The target is signal peptidase I from Bacillaceae.

Target sequence: MRFDIDTVSLLQKSIQKDGWLDLPSQGYSMYPTIQNGDICRFVPCNGNQLKKGDVILFWTESGQLVAHRYYYSKANEDGKLQYFCKGDTNTSYDQPIGNENILGTLKYIDKGNHKVFPNQLRIHLWGWLIMNQPILTDFLRRYLNRRSVLL

Starting minibinder sequence: MVELVEIFLGYTRIADAKIKGGDEKEVARNAEKLKKKARRLIKKLDDSEEGKELRYIAKELIKILDKLVAVSPEEAKAVFEEGKELMAPFMSFN

Predicted structure:
């Protein structure tokens, strides 16, 4: 789905005003941590406060709204910080983003009957494993290919 | 589409307040304000296929808002999920 600039501006204003923004997830890029249909709460953040492994919500110049795992930042030749993110099931980094593209960071995932928090030990350890063990990404992709045929 | 997103965001604020056991009169008042916005959107939409779809969604949101106001805070979570499911095709991240 593509969001126009007025919608992105509305989302930016809303999260700043309310201190939170709830959005449903669609897709499998953060499987199994975030599953299709989960409701995620995001809170405002500044790029300079991000920690490796945080899940951040950002918008792309193509109008997509994405929540992926933050890996690192690097200044470009002009001194502007660029942020590098990747979905847990993706094999390559997203196109780098600027601080202005960041809407917020994941506070929790609402699974319906319970909430999952990124600072819980098992969730934090999963993030560390998926970031450091590419074979886990390969496993997930093979598993999801089988499920996608059935879905 | 901006207007429908604004209505959905308002819905999430009202639902959050209801679930947390907020002031029932305030919840009801905010729900009435939001329904007014939704009714204005319904009147503005044309009879194209997109306009018909957005009108249907706005009408369903009004019904869900009435339900949200009527139920207990304990029941409100299930009603909140109905509104999120309705909007997921239009208000989701990848």
């Amino acid at each position: 789905m593509r969001f126009d600039i007025d919608t992105v501006s509305l989302l930016q204003k809303s999260i700043q005003k309310d201190g939170w923004l709830d959005l449903p997830s669609q897709g499998y890029s953060m499987y199994p941590t975030i599953q299709n249909g989960d409701i995620c709460r995001f809170v405002p953040c500044n790029g300079n406060q991000l920690k490796k492994g945080d899940v951040i919500l950002f918008w792309t110049e193509s109008g997509q709204l994405v929540a992926h795992r933050y890996y690192y930042s690097k200044a470009n030749e002009d001194g502007k910080l660029q942020y590098f993110c990747k979905g847990d099931t993706n094999t390559s980094y997203d196109q780098p983003i600027g601080n202005e593209n960041i809407l917020g960071t994941l506070k929790y995932i609402d699974k319906g009957n319970h909430k999952v928090f990124p600072n819980q030990l098992r969730i934090h350890l999963w993030g560390w494993l998926i970031m450091n063990q590419p074979i886990l990404t390969d496993f997930l992709r093979r598993y999801l290919n089988r499920r996608s045929v059935l879905l | 589409m901006v207007e429908l997103v604004e209505i959905f965001l308002g819905y999430t604020r009202i639902a959050d307040a209801k679930i947390k056991g907020g002031d029932e009169k305030e919840v009801a008042r905010n729900a009435e304000k939001l329904k007014k916005k939704a009714r204005r959107l319904i009147k503005k939409l044309d009879d194209s296929e997109e306009g018909k779809e957005l009108r249907y969604i706005a009408k369903e949101l009004i019904k869900i808002l009435d339900k949200l106001v009527a139920v207990s805070p304990e029941e409100a979570k299930a009603v909140f999920e109905e509104g999120k499911e309705l909007m997921a095709p239009f208000m989701s991240f990848n």

Nothing here is measured; every structure and outcome is a computed prediction.

How does E6A rate as a change to binding?

Result: Neutral, most likely. Binder position 6, in the first helix, only grazes target Leu10 as either glutamate or alanine, so there seems little to lose. The starting sequence remains the working design.

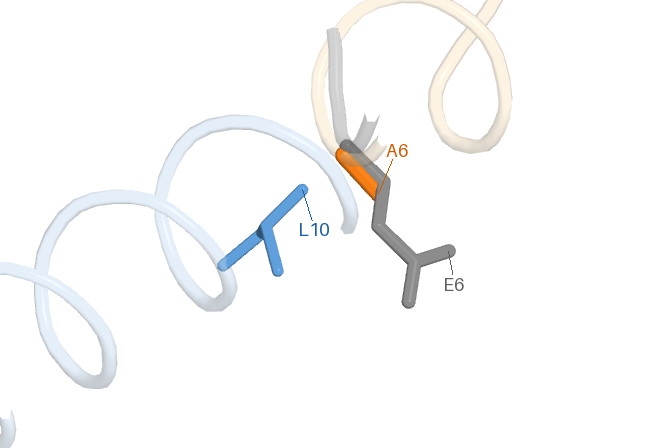
E6A beside target Leu10, with the old side chain gray, the new one orange and target residues blue. Dashes in these pictures mark polar contacts in a single prediction; the text follows the consensus of the predictions, so the two can differ.

Would F90Y/M91F bind more weakly than the working design, or more strongly?

Result: Probably neither; the predictions are roughly equal. In the binder's tail, Phe91 settles against target Phe3, Leu11 and Leu23, which methionine only brushed, while Tyr90 loosens contact with target Met1. The effects may cancel, and neither mutation is kept.

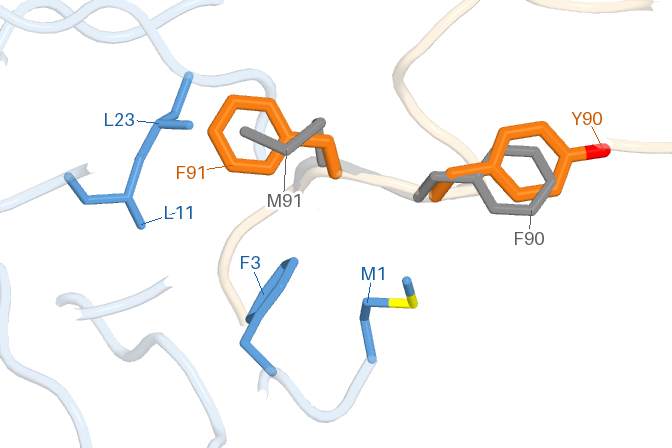
F90Y/M91F with target Met1, Phe3, Leu11 and Leu23.

Does D16K/K77M gain affinity?

Result: No, predicted affinity is essentially unchanged. Binder Lys16 still rests on target Trp20, but the mutations remove salt bridges to target Arg41 and Asp110 and a hydrogen bond to target Gly112. These polar links appear dispensable here. The pair is set aside.

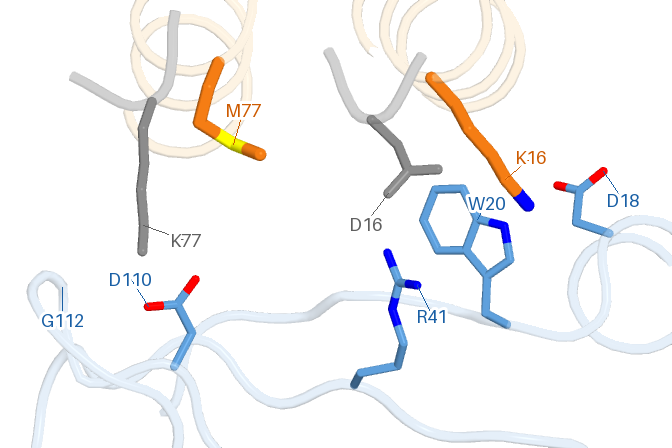
D16K/K77M with target Trp20, Arg41, Asp110 and Gly112.

How does F80Y/F93L/N94L rate?

Result: Neutral, by prediction. Binder Tyr80 hydrogen-bonds to target Asp22, and binder Leu94 meets target Gln64. Leucine at 93 fills less of the target's hydrophobic pocket than phenylalanine but preserves the backbone hydrogen bonds. Gains may offset losses, and the working design stands.

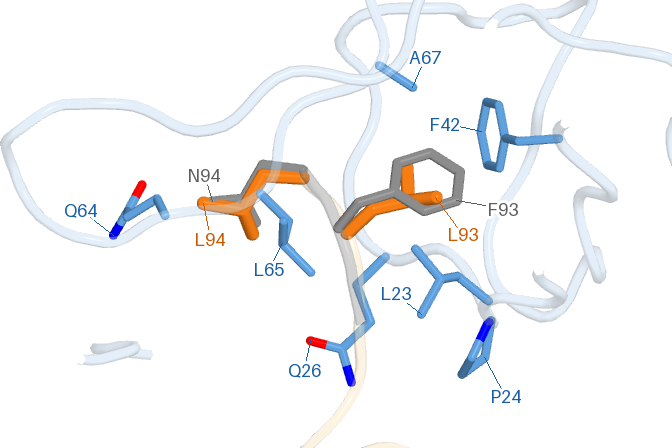
F93L/N94L with target Leu23, Phe42, Gln64, Leu65 and Ala67.

Would A88E weaken binding or strengthen it?

Result: Binding is predicted to be far stronger. Glu88, in the binder's fourth helix, still touches target Pro24 and adds a backbone hydrogen bond with target Gln26. Binder Lys84, Met87 and Met91 gain contacts too, suggesting that the whole segment seats better. This becomes the working design.

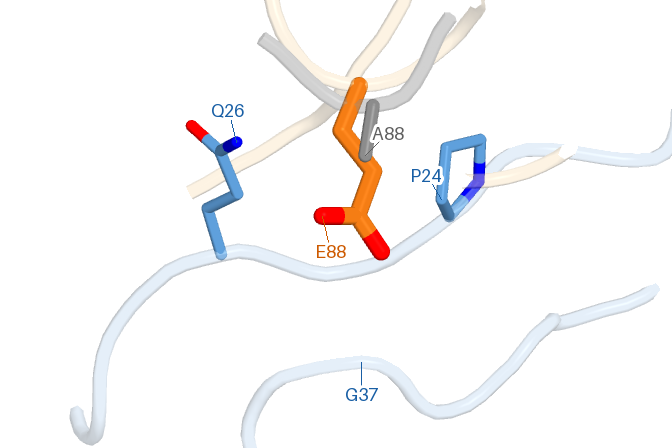
A88E with target Pro24, Gln26 and Gly37.

Does E81R/K84M raise affinity?

Result: Yes, predicted affinity improves. Binder Glu81 faced a like charge in target Asp110; arginine forms a salt bridge there and hydrogen-bonds to the target backbone at Gly37 and Asp110. Binder Met84 gives up lysine's hydrogen bond but spreads over target Asp22, Leu23, Pro24 and Ile39. Either charge matching or broader packing could be responsible, and both mutations are kept.

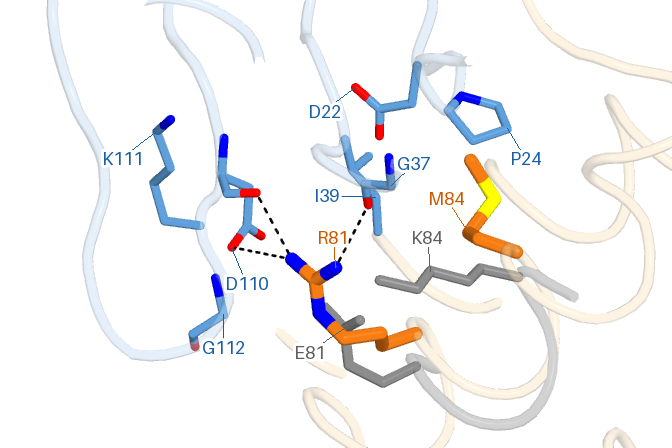
E81R/K84M with target Asp22, Pro24, Gly37, Ile39 and Asp110.

How does V2Q/F93M rate as a change to binding?

Result: Very harmful, by prediction. The mutant cannot be placed reliably, so its contacts are unknown. Binder Val2 only skimmed the target, whereas Phe93 filled the pocket lined by target Leu23, Phe42, Leu57 and Leu65. Losing that ring is the likelier cause, though it is not isolated here. Both mutations are dropped.

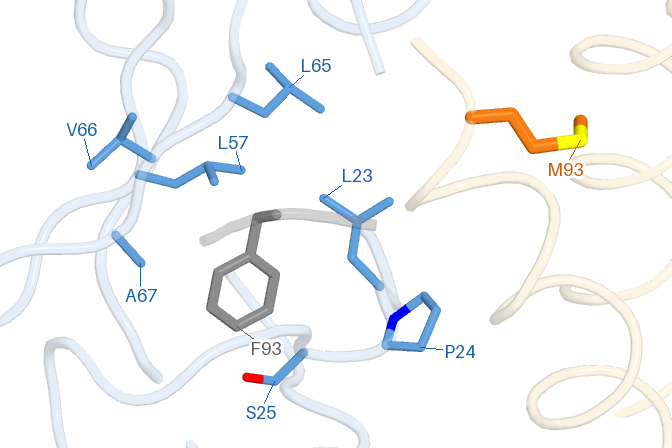
F93M laid onto the earlier pose, with target Leu23, Leu57, Leu65 and Ala67.

Would T12V/D16F/M91L bind more weakly or more strongly?

Result: Far more weakly, as modelled. Binder Val12 and Phe16 both stay against target Trp20, and binder Leu91 broadens its contacts. However, the salt bridge to target Arg41 disappears, and binder Phe8 leaves target Leu23 and Pro24. D16K/K77M lost that bridge harmlessly, so disturbed packing of the first helix may matter more. None is kept.

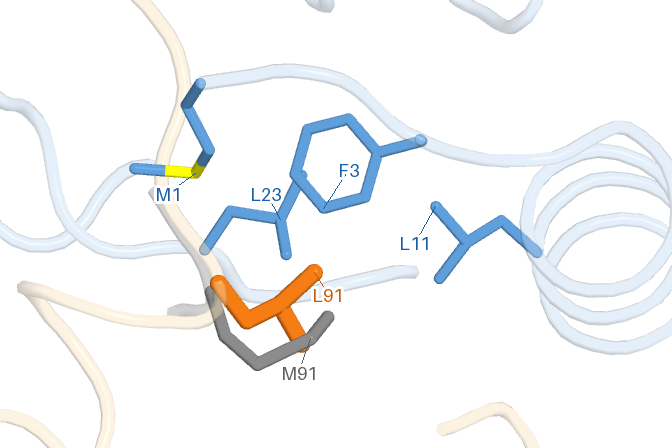
M91L with target Met1, Phe3, Leu11 and Leu23.

Is M1G/V5A/E88A a gain-of-affinity mutant?

Result: Yes, computed affinity improves. Binder Gly1 gives up contact with target Met1, binder Ala5 only skims target Thr7 and Leu10, and the restored Ala88 still meets target Pro24. Glu88's bond to target Gln26 had already lapsed, which may make the reversal affordable. Binder Glu6 now lies against target Leu10, but the contacts do not clearly explain the gain. All three mutations carry forward.

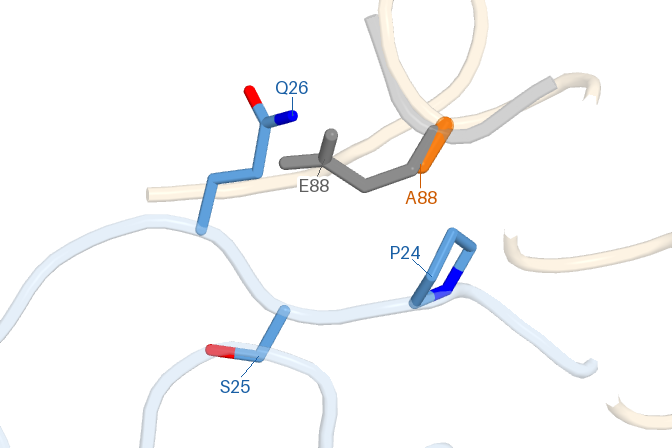
E88A with target Pro24, Ser25 and Gln26.

What does M84I/A88W/F93M do for binding?

Result: Great harm, by prediction. Binder Met93 lies outside the pocket, beside target Arg2 and Phe3, while binder Ile84 loses target Asp22 and Leu23. The bulky Trp88 adds contacts, apparently too little to make up for a displaced tail. The mutant is discarded.

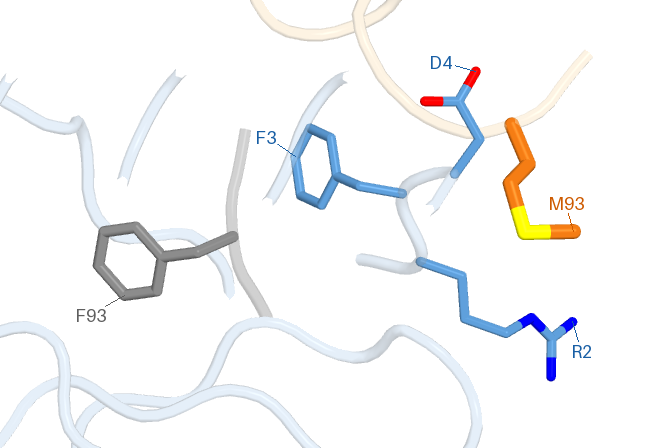
F93M with target Arg2, Phe3 and Asp4, the old binder laid onto the new pose.

Would V2Q/F8I be a weaker binder or a stronger one?

Result: Weaker, the prediction says. Binder Gln2 only brushes target Asp6, where valine sat closely, and binder Ile8 loses the ring's contact with target Leu23 and Pro24. Isoleucine may lack the reach, though either mutation could contribute. Neither is kept.

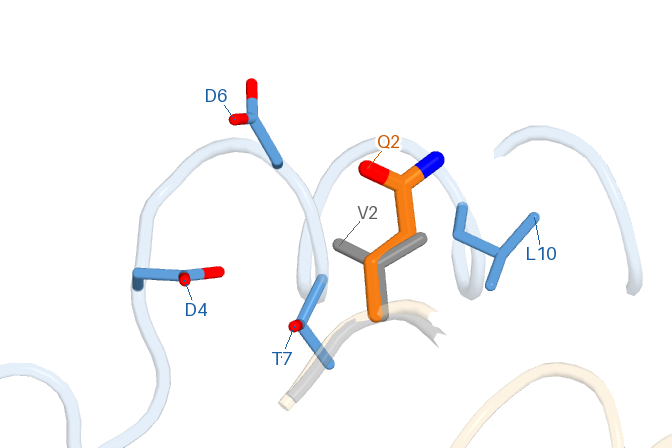
V2Q with target Asp4, Asp6, Thr7 and Leu10.

Does D16E/A38V/F80Y increase affinity?

Result: No, expected affinity is about the same. Binder Glu16 preserves the contacts with target Trp20 and Arg41, and position 38, in the second helix, makes no lasting contact. Binder Tyr80 trades packing against target Ile39 for a hydrogen bond to target Asp22, perhaps an even exchange. The working design stands.

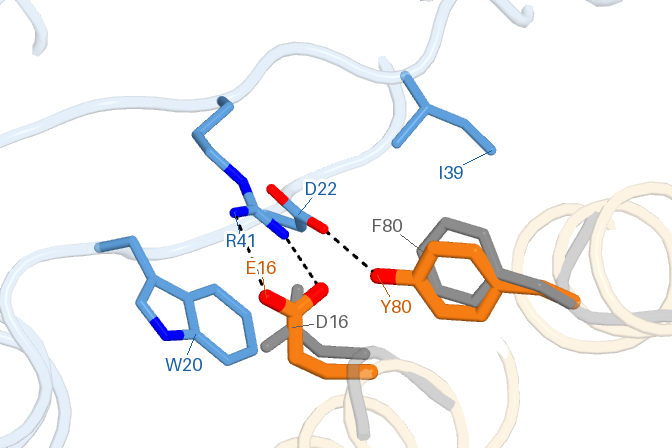
D16E/F80Y with target Trp20, Asp22, Ile39 and Arg41.

How does F90Y rate by itself?

Result: Neutral, most likely. Either ring only grazes target Met1 and Phe3, so the added hydroxyl seems to have little to act on. It is not adopted.

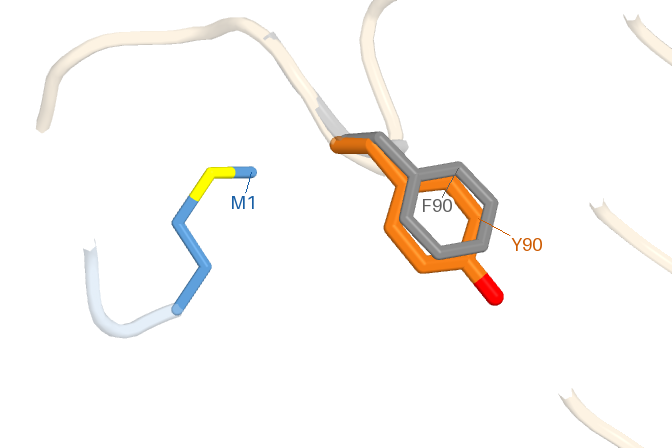
F90Y beside target Met1.

Would R81S/S92Y loosen binding or tighten it?

Result: Binding is predicted to be far weaker, and no reliable placement emerges. Serine at 81 cannot reproduce arginine's salt bridge to target Asp110, and tyrosine may crowd the spot where binder Ser92 hydrogen-bonded to target Gln26. The effects cannot be separated, and both mutations are dropped.

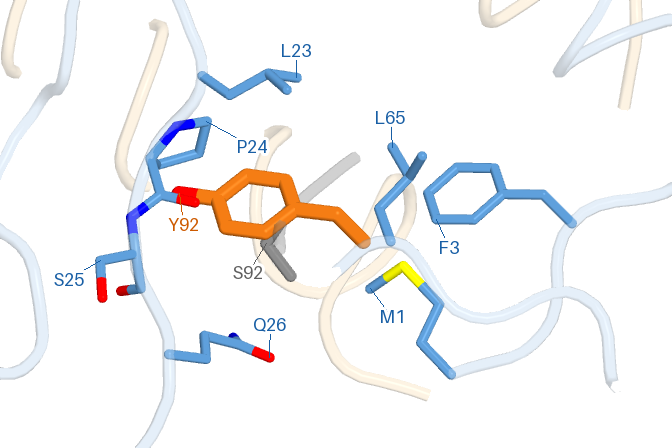
S92Y laid onto the earlier pose, with target Leu23, Pro24, Ser25 and Gln26.

Is D16E alone a gain-of-affinity mutation?

Result: No, predicted affinity holds steady. The longer acid still leans on target Trp20 and pairs with target Arg41, so the site seems to accept either length. The binder keeps Asp16.

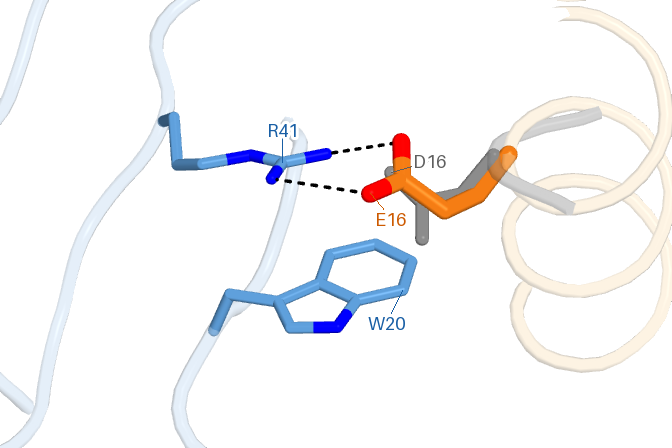
D16E with target Trp20 and Arg41.

How does L9Y/F93Y/N94W rate?

Result: Very harmful, as modelled. Binder Tyr9 gains hydrogen bonds to target Ser14 and Asp18 but leaves target Leu10 and Leu11. Binder Tyr93 vacates the pocket, and Trp94 abandons the backbone pairing with target Leu65 and Ala67 for the surface around target Phe3. The pocket may reject a hydroxyl, or tryptophan may draw the tail away. None is kept.

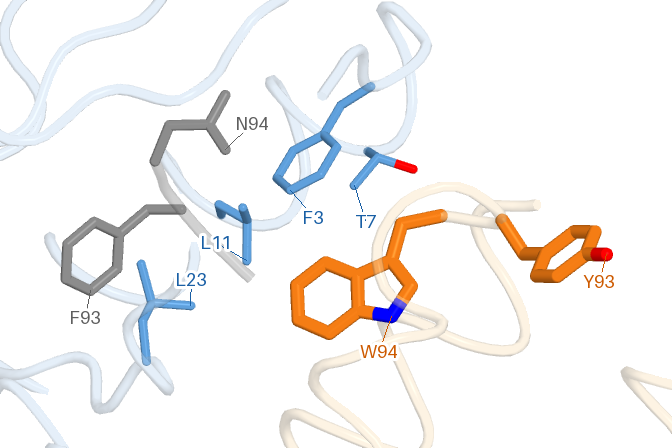
F93Y/N94W with target Phe3, Thr7, Leu11 and Leu23, the old binder laid onto the new pose.

Would E6D/M84V/F93D bind more weakly or more strongly?

Result: Far more weakly, by prediction, with no dependable structure for the complex. Shorter side chains at 6 and 84 may lose packing, but the chief suspect is binder Asp93, since burying a charge among hydrophobic residues is costly. The mutant is discarded.

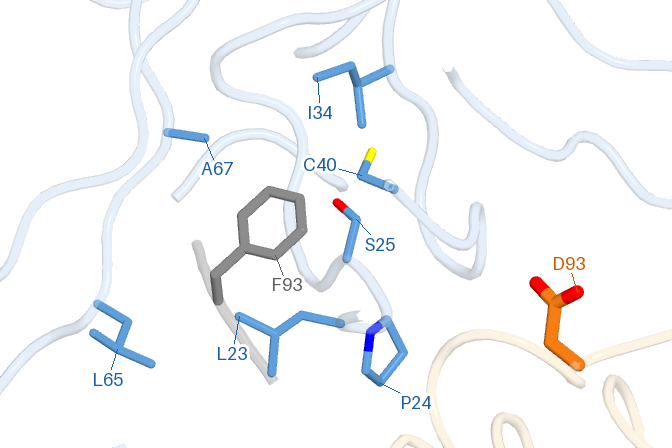
F93D laid onto the earlier pose, with target Leu23, Ile34, Cys40 and Leu65.

Does F93Q improve affinity?

Result: No, predicted affinity falls sharply. Binder Gln93 retains neither the pocket contacts nor the backbone bonds to target Pro24 and Gln26, and the binder shifts. This single mutation isolates position 93 and suggests that its hydrophobic side chain anchors the tail. Phenylalanine stays.

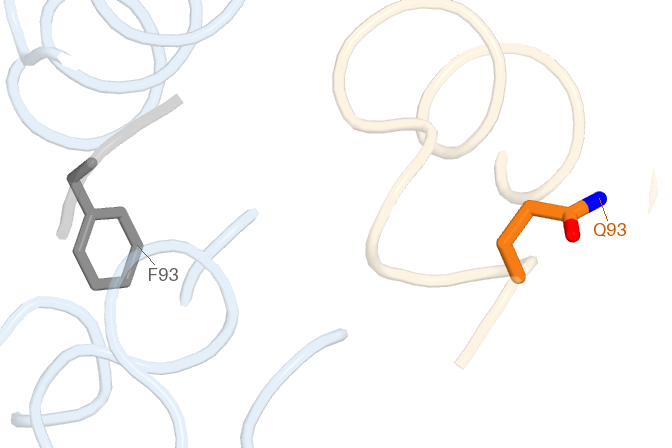
F93Q, with the old binder laid onto the new pose.

The best design overall carries M1G/V5A/E81R/K84M, with position 88 back at alanine, and is predicted to bind far better than the start.

Final sequence: GVELAEIFLGYTRIADAKIKGGDEKEVARNAEKLKKKARRLIKKLDDSEEGKELRYIAKELIKILDKLVAVSPEEAKAVFREGMELMAPFMSFN

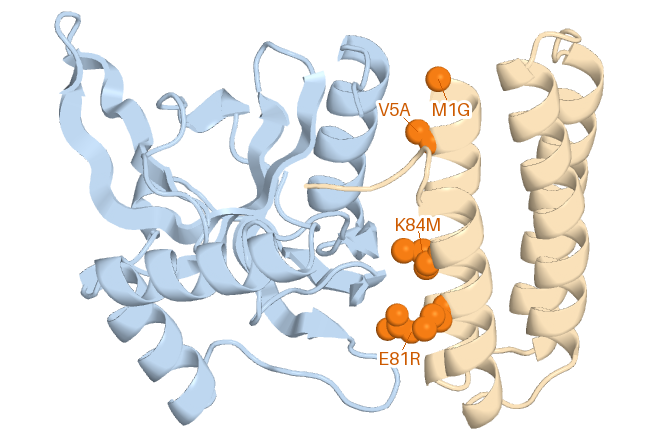
The final complex, with the target pale blue, the binder pale orange and side chains that differ from the start as orange spheres.

Above all, the predictions favor phenylalanine at binder position 93, seated among target Leu23, Cys40, Phe42, Leu57, Leu65 and Ala67, with the backbone of binder residues 93 and 94 hydrogen-bonded to the target. Leucine is tolerated in one combination. Glutamine is best avoided, and every mutant with methionine, tyrosine or aspartate there fares far worse, though each carries other mutations.

In the binder's fourth helix, they favor Arg81 opposite target Asp110, together with a flexible, hydrophobic Met84 over target Leu23 and Ile39. Evidence from combined mutations also supports keeping the binder's aromatic Phe8 and small Ser92, with small residues at 1 and 5. Either acid suits binder position 16 beside target Trp20 and Arg41, and positions 6 and 90 tolerate modest changes. Extra contacts elsewhere are not predicted to pay when the tail leaves its pocket.